The target is a YD repeat-containing protein from Chryseobacterium.

Target sequence: MNISYYDFQNLTDRQTQYELVLTHGRIISERMVSQSRYVLYEISNFSVELIYDNMHNKIIGMNLFEKHSSYR

Starting nanobody sequence: QVQLVESGGGLVQAGDSLRVSCAGSGFTFRAYSMGWFRQAPGKEREFVASILSNGRADYADSVRGRFTISRDNAESMMYLQMNSLKPEDTAVYYCAADLNVLVPLTRLSEYDYWGQGTQVTVSS

The predicted pose of the binder on its target:
């Protein structure tokens, strides 16, 4: 999938955003904070962090990160 | 516009096998966890099996070893192969879907989308 950060950000349907991340994203890392699991996905040249509520097993939010560097 | 349609139910004898199917439309099928639930007369709907988008499956203890859940993401289909059927397997079988998560979804409240059900009747 080749979608820009700005095209992704401009999608008005959150469900479509989640489907794109789950279909095309690669998991980079995950961490637990309290009752939530934060899973970082890489898509094209940007990243999306999905926030999962472990109590109900639902996606409750996301954070977007524009990647600007090839150094890690 | 999400639609789930079950098929393949019927009347069979104890010991027989039967395969039920679920066709998904109106959503990106591979982005979803899928599940089978069943409801016998006078009982609450109960978990049967679930499958993540990557094919990882989980089963209720009552069906483990007899039932096999599978999916074909390219055809937007989920299946339940039921072997060694018993009269207590008699129920309406429901297909369910929710956005894929990293763990199997085994509770009714975890699924937002449901099919109409298909009747499976196992005579003794």
């Amino acid at each position: 999938m080749n979608i820009s950060y700005y095209d992704f950000q401009n999608l008005t349907d959150r469900q479509t955003q989640y489907e794109l991340v789950l279909t095309h994203g690669r998991i980079i890392s995950e961490r637990m904070v309290s009752q939530s699991r934060y899973v970082l996905y890489e898509i094209s040249n940007f990243s999306v962090e999905l926030i999962y509520d472990n109590m109900h097993n639902k996606i409750i939010g996301m954070n977007l990160f524009e990647k600007h560097s090839s150094y890690r | 516009q999400v639609q789930l349609v079950e098929s393949g139910g019927g009347l069979v004898q104890a010991g027989d096998s039967l395969r039920v199917s679920c066709a998904g439309s109106g959503f990106t099928f591979r982005a979803y966890s899928m599940g089978w639930f069943r409801q016998a007369p006078g009982k609450e709907r109960e978990f049967v099996a679930s499958i993540l988008s990557n094919g990882r499956a989980d089963y209720a203890d009552s069906v483990r070893g007899r039932f096999t859940i599978s999916r074909d993401n390219a055809e937007s289909m989920m299946y339940l192969q039921m072997n060694s059927l018993k009269p207590e397997d008699t129920a309406v079988y429901y297909c369910a879907a929710d956005l894929n998560v990293l763990v199997p979804l085994t509770r009714l409240s975890e699924y937002d989308y449901w099919g109409q059900g298909t009747q499976v009747t196992v005579s003794s």

Nothing here is measured in a lab: the structures and the outcomes are all computed predictions.

The first candidate makes the replacement S33R in the binder's CDR1 loop (residues are numbered sequentially along each chain, not by an antibody scheme). When it is modeled, the complex is greatly destabilized. Ser33 has no stable contact with the target, and the arginine version cannot be placed reliably. Such a long, charged side chain may simply not fit here. The starting design stays.

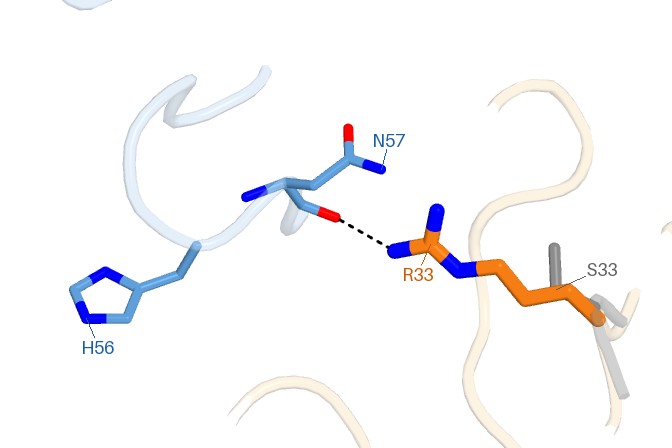
S33R, with the old side chain in gray, the new one in orange, and the target's His56 and Asn57 in blue. The close-ups each come from a single predicted structure, whose polar contacts are dashed; the text counts only contacts that most of the models share.

With S109E, in CDR3, the binder likely ranks alongside the starting design. Serine and glutamate both only graze the target's Lys58, so the new negative charge apparently finds no firm partner. The replacement is not kept.

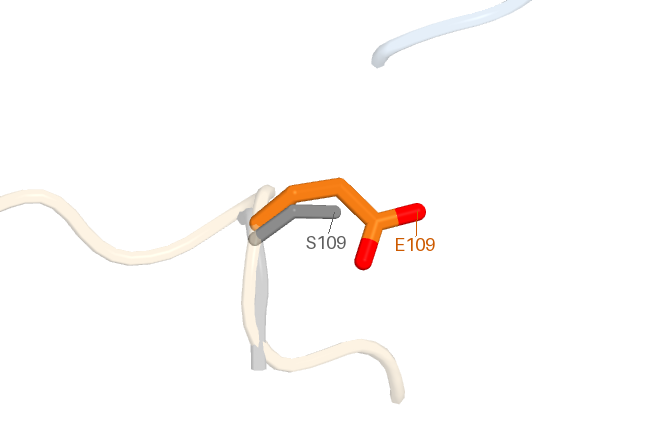
S109E, with no target residue near enough to be drawn.

Carrying D112K, also in CDR3, the predicted complex appears more stable than the starting one. Asp112 forms a salt bridge with the target's Lys58, and the lysine gives that up without making a lasting contact of its own. Elsewhere, the binder's Thr28 gains packing against the target's Thr23, and its Leu102 against the target's Tyr52. The benefit may come from a small shift in how the binder sits. This becomes the best design so far.

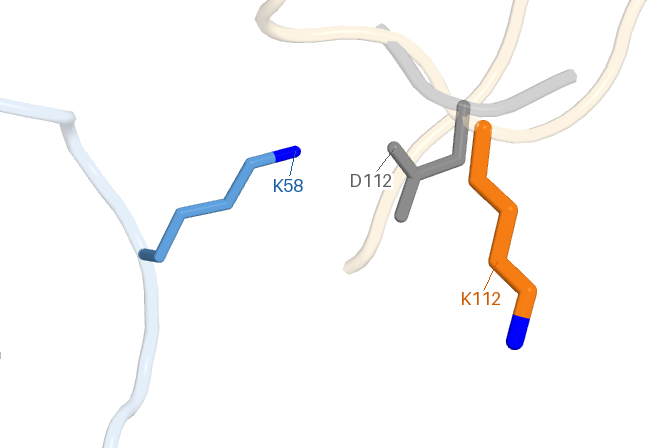
D112K beside the target's Lys58.

According to the prediction, adding A31K in CDR1 makes binding far worse. Ala31 rests against Glu19 on a target helix. A lysine might seem a natural partner for that glutamate, but the model finds no convincing arrangement of the complex, which suggests there is too little room. Alanine stays.

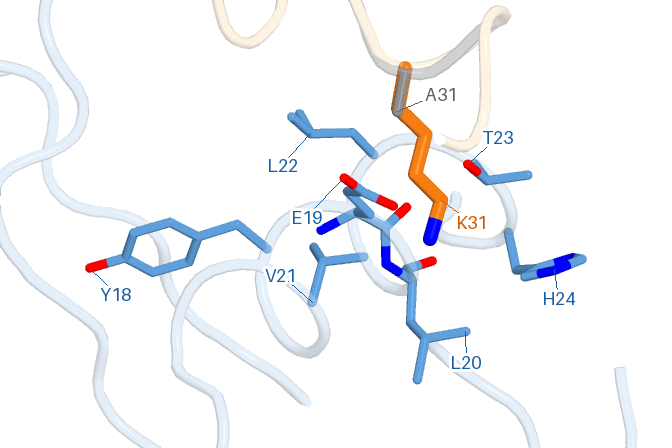
A31K laid onto the earlier design's pose, with target residues Tyr18 through His24.

The next candidate returns to S109E, now with Lys112 in place. The modeled complex is essentially unaffected. Either side chain again just brushes the target's Lys58, and serine is retained.

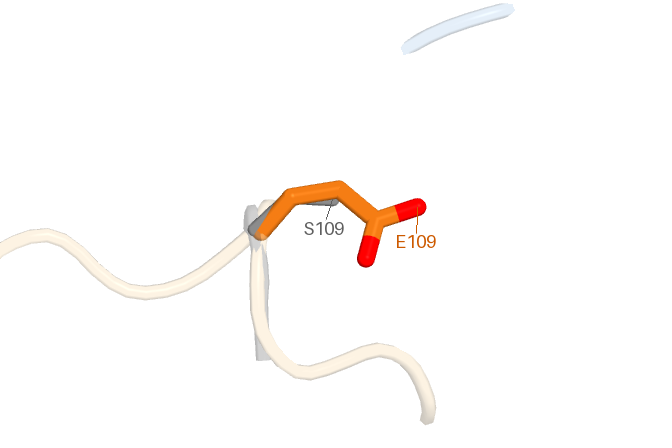
S109E, with no target residue within drawing distance.

With A31V and S109E together, the binder likely ranks below the best design so far. Val31 leans on the target's Leu22 and Thr23, where alanine leans on its Glu19, and the binder's Thr28 and Arg30 both lose their packing against Thr23. The binder's Glu109 makes no steady contact. Since S109E alone is neutral, the branched valine is the likelier cause, perhaps by nudging CDR1 out of place on the helix. Neither replacement is kept.

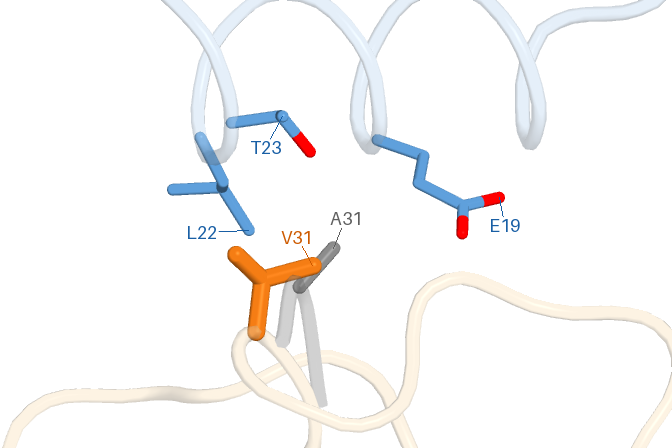
A31V with the target's Glu19, Leu22 and Thr23.

Carrying N100V and R107M, both in CDR3, the modeled complex appears far less stable than the best design so far. Asn100 lightly touches the target's Leu22, Tyr52 and Ile59, while the binder's Arg107 hydrogen-bonds to the backbone of the target's Met55. With both polar side chains made hydrophobic, there is no trustworthy structure to inspect, and the blame cannot be divided. Both replacements are dropped.

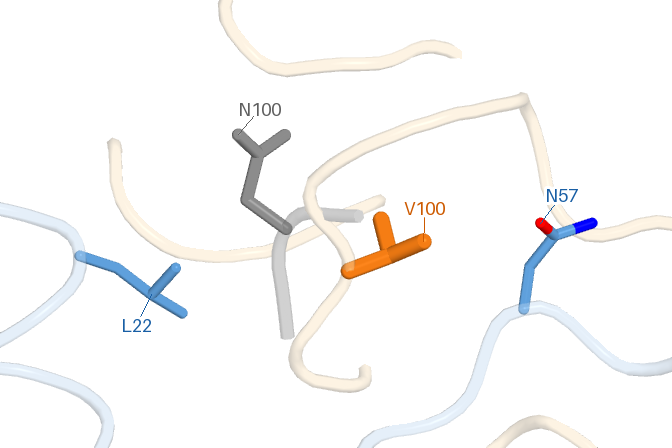
N100V with the target's Leu22 and Asn57.

The L102F variant is predicted to bind better than the best design so far. In CDR3, Leu102 lies against Arg37 and Tyr52 on the target's strands. Phenylalanine keeps both contacts and adds the target's Val39. Its broad, flat ring probably covers this patch more fully, and aromatic rings generally sit well against arginine and tyrosine. L102F is carried forward with D112K.

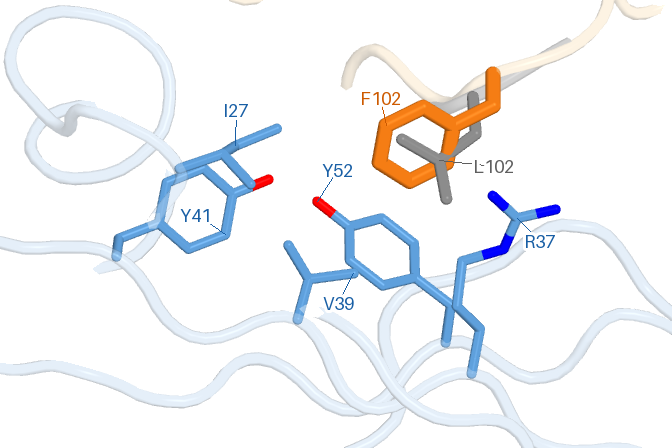
L102F among the target's Ile27, Arg37, Val39, Tyr41 and Tyr52.

When L105V is modeled, the complex is destabilized. Leu105, in CDR3, packs against the target's Asn57, which the shorter valine hardly reaches. The binder's Glu110 trades its hydrogen bond to Asn57 for packing, and its Thr28 stops packing against the target's Glu19. A new backbone hydrogen bond from the binder's Val103 to Asn57, and contact between its Phe102 and the target's Ile27, evidently do not compensate. The candidate is set aside.

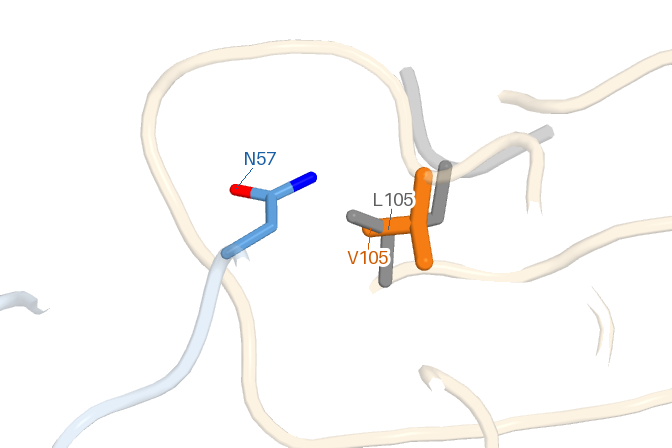
L105V next to the target's Asn57.

With F102Y and R107G, the binder likely ranks far below the best design so far. The first adds a hydroxyl to the ring that covers the target's Arg37, Val39 and Tyr52. The second removes the side chain that bonds to the backbone of the target's Met55. A buried hydroxyl or a looser loop could each be costly, but the predicted structure is too uncertain to say. Neither is kept.

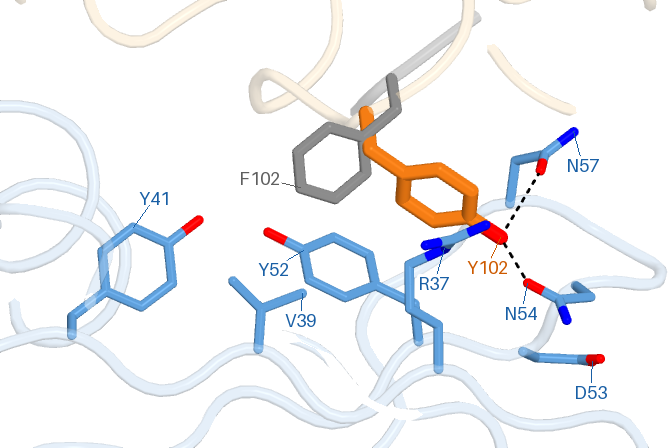
F102Y with target residues including Arg37, Val39, Tyr41 and Tyr52.

Carrying L105S, the predicted complex appears much less stable. Serine swaps leucine's packing against the target's Asn57 for a hydrogen bond to it, while over in CDR1 the binder's Arg30 loses a hydrogen bond to the backbone of the target's Thr23. These changes do not fully explain so large a drop, but they show that a new hydrogen bond need not be a gain. The replacement is discarded.

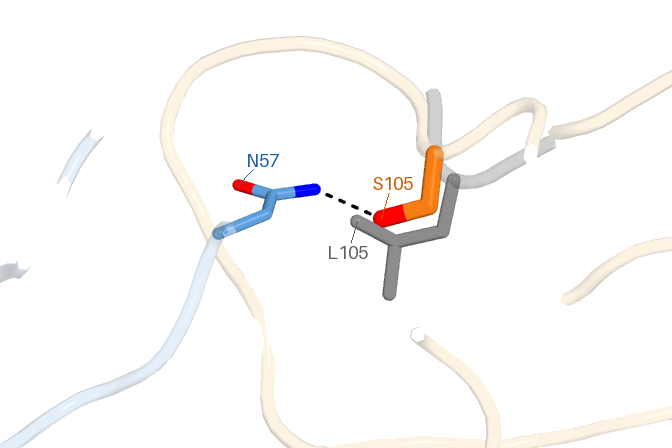
L105S next to the target's Asn57.

According to the prediction, the L99Q variant binds far worse than the best design so far. Leu99, in CDR3, nestles among the target's Gln15, Tyr18, Leu22 and Ile59, bridging helix and strand. With glutamine, the model cannot settle on a binding position. A polar amide is probably a poor match for this largely hydrophobic pocket, where it would shed water and get little in return. Leucine stays.

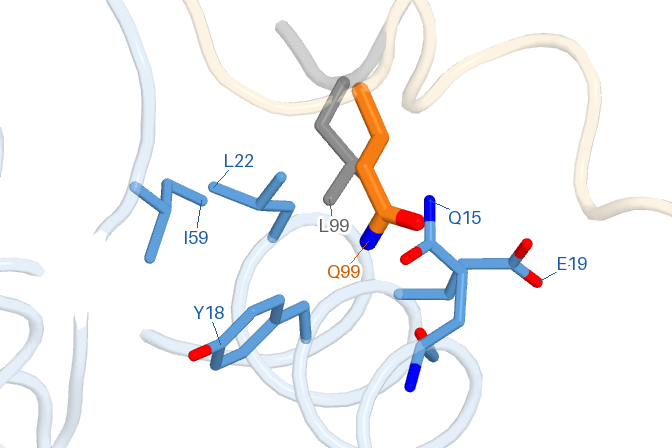
L99Q laid onto the earlier design's pose, with the target's Gln15, Tyr18, Glu19, Leu22 and Ile59.

When F102I is modeled, the complex is strongly destabilized. Isoleucine still meets the target's Arg37 and Val39 but misses its Tyr52. The binder's Leu99 also loses the target's Ile59, and its Thr28 loses packing and a backbone hydrogen bond to the target's Glu19. Hydrophobicity alone seems insufficient here, as a side chain that branches near the backbone cannot cover what the ring does. Phenylalanine is retained.

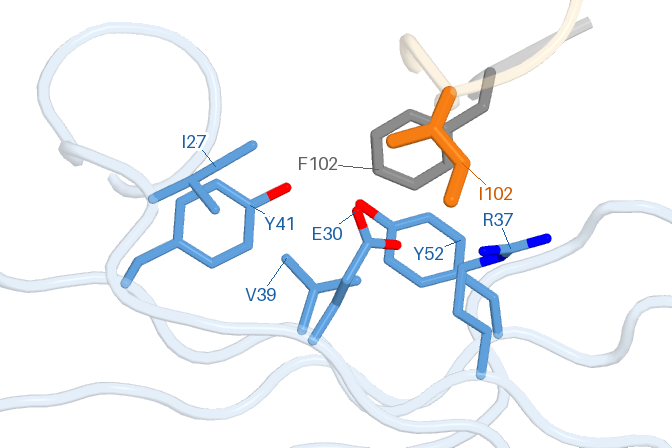
F102I with target residues including Arg37, Val39 and Tyr52.

With S109D, the binder likely ranks level with the best design so far. Aspartate, like serine, only skims the target's Lys58. The hydrogen bond from the binder's Arg107 to the target's Met55 backbone disappears at no evident cost, suggesting that it is dispensable. The replacement is not adopted.

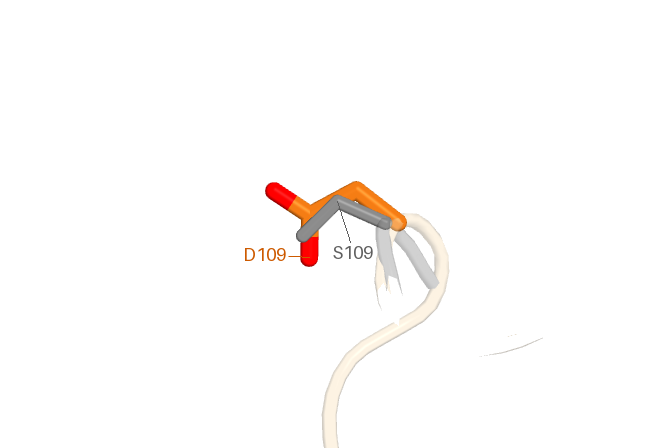
S109D, with no target residue close enough to show.

Carrying S109K and E110L, the modeled complex appears far less stable. The binder's Glu110 hydrogen-bonds to the target's Asn57 and, through its backbone, to the target's Lys58. A leucine side chain cannot form hydrogen bonds, and Lys109 would put a positive charge near Lys58. Either could matter, but no dependable structure emerges to separate them. Both are left behind.

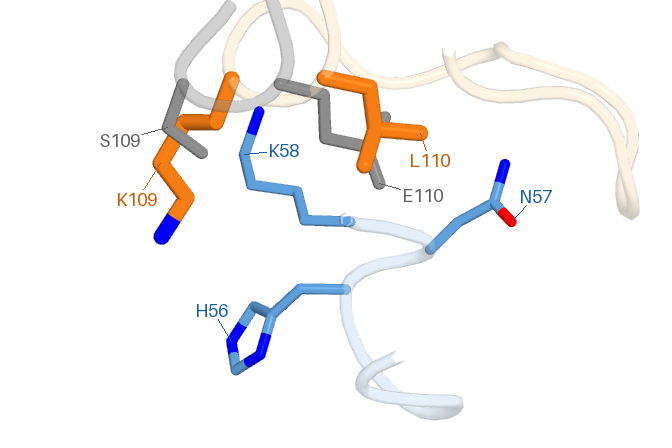
E110L and S109K with the target's His56, Asn57 and Lys58.

The candidate combining F27M in CDR1 with L105G in CDR3 is predicted to bind better than the best design so far. Residue 27 only grazes the target's Glu19 before and after, and glycine gives up leucine's packing against the target's Asn57. However, the binder gains backbone hydrogen bonds from Val103 to that asparagine and from Ser109 to the target's Lys58. Its Glu110 now also packs against Asn57, while its Tyr32 loses a hydrogen bond to the target's Gln15. Glycine may let the loop settle in a way that valine and serine cannot, though neither replacement is tested alone. Both are carried forward.

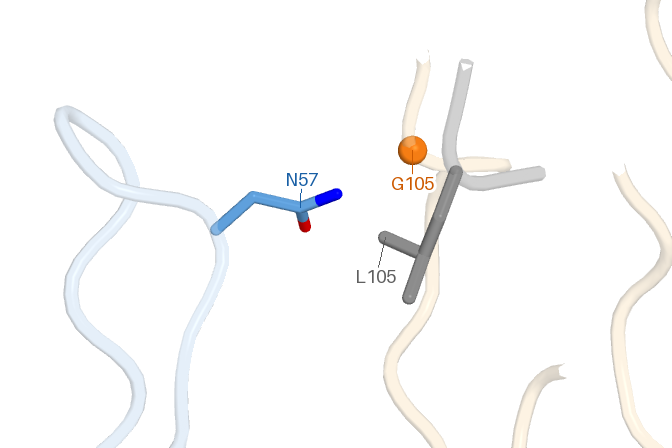
L105G next to the target's Asn57.

When V101T and G105H are modeled together, the complex's stability is about unchanged. Threonine, similar in shape to valine, keeps the packing against the target's Tyr52, Asn57 and Lys58 and adds a hydrogen bond to Asn57. The binder's His105 and the backbone of its Pro104 also bond to Asn57, while its Glu110 ceases to. The new polar contacts may only offset that loss and the cost of displacing water. The pair is not kept.

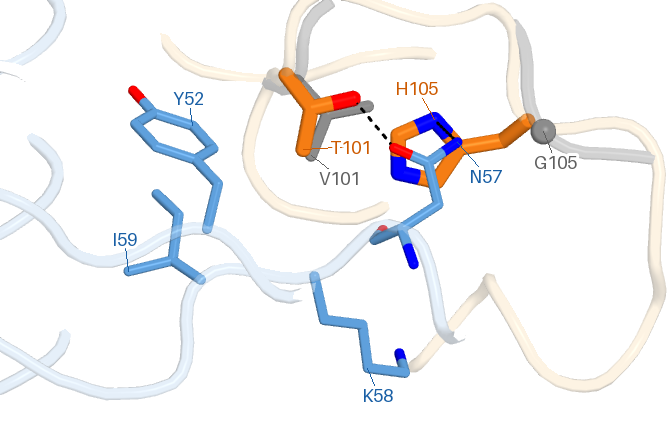
V101T and G105H with the target's Tyr52, Asn57, Lys58 and Ile59.

With D98V, in CDR3, the binder likely ranks alongside the best design so far. Asp98 forms a salt bridge with the target's Lys58, whereas valine makes no lasting contact. The binder's Leu99 loses the target's Ile59, but its Tyr32 regains the hydrogen bond to the target's Gln15, and its Phe102 reaches the target's Ile27. The gains and losses seem to cancel, and aspartate stays.

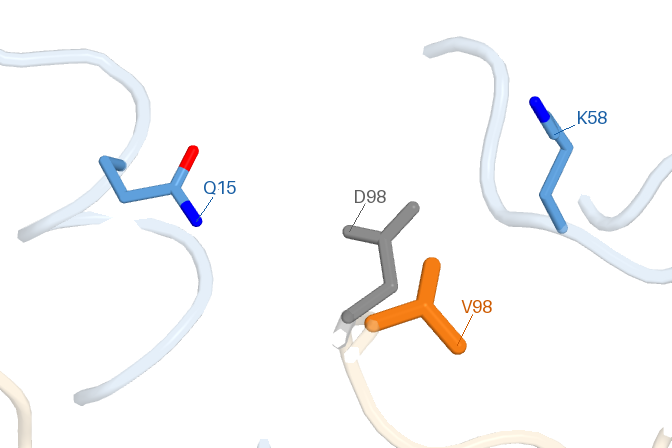
D98V with the target's Gln15 and Lys58.

The best design overall carries F27M, L102F, L105G and D112K. It is predicted to bind far better than the starting nanobody, and its interface is modeled with confidence.

Final sequence: QVQLVESGGGLVQAGDSLRVSCAGSGMTFRAYSMGWFRQAPGKEREFVASILSNGRADYADSVRGRFTISRDNAESMMYLQMNSLKPEDTAVYYCAADLNVFVPGTRLSEYKYWGQGTQVTVSS

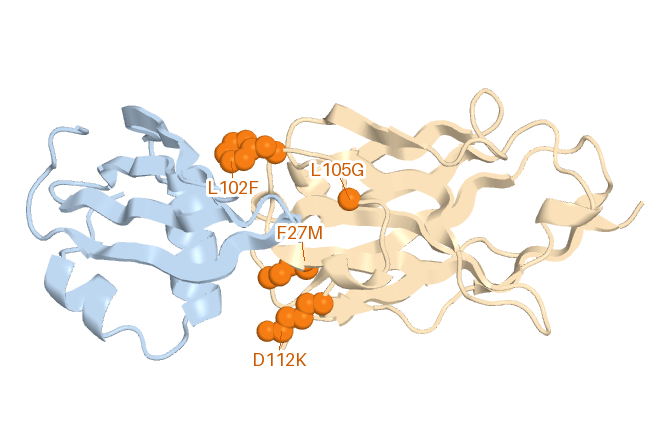
The whole final complex, with the target in pale blue, the binder in pale orange, and the side chains that differ from the start as orange spheres.

The predictions favor a binder with two hydrophobic anchors in CDR3. Leucine at 99 fills the pocket formed by the target's Gln15, Tyr18, Leu22 and Ile59, and phenylalanine at 102 covers its Arg37, Val39 and Tyr52. In CDR1, they favor a small alanine at 31, which joins the binder's Thr28, Arg30 and Tyr32 in holding the target helix around Glu19 and Thr23.

Around the target's Asn57 and Lys58, the favored design uses packing from its Val101, hydrogen bonds from its CDR3 backbone, and the polar side chain of its Glu110. Glycine at 105 does well, at least alongside methionine at 27. Salt bridges to Lys58 seem to count for little: lysine beats aspartate at binder position 112, aspartate is replaceable at 98, and an acid at 109 adds nothing.

The predictions argue against larger side chains at 31, arginine at 33, glutamine at 99, isoleucine at 102, and valine or serine at 105. They also suggest caution in replacing the binder's Asn100, Arg107 or Glu110, although that evidence comes only from paired replacements.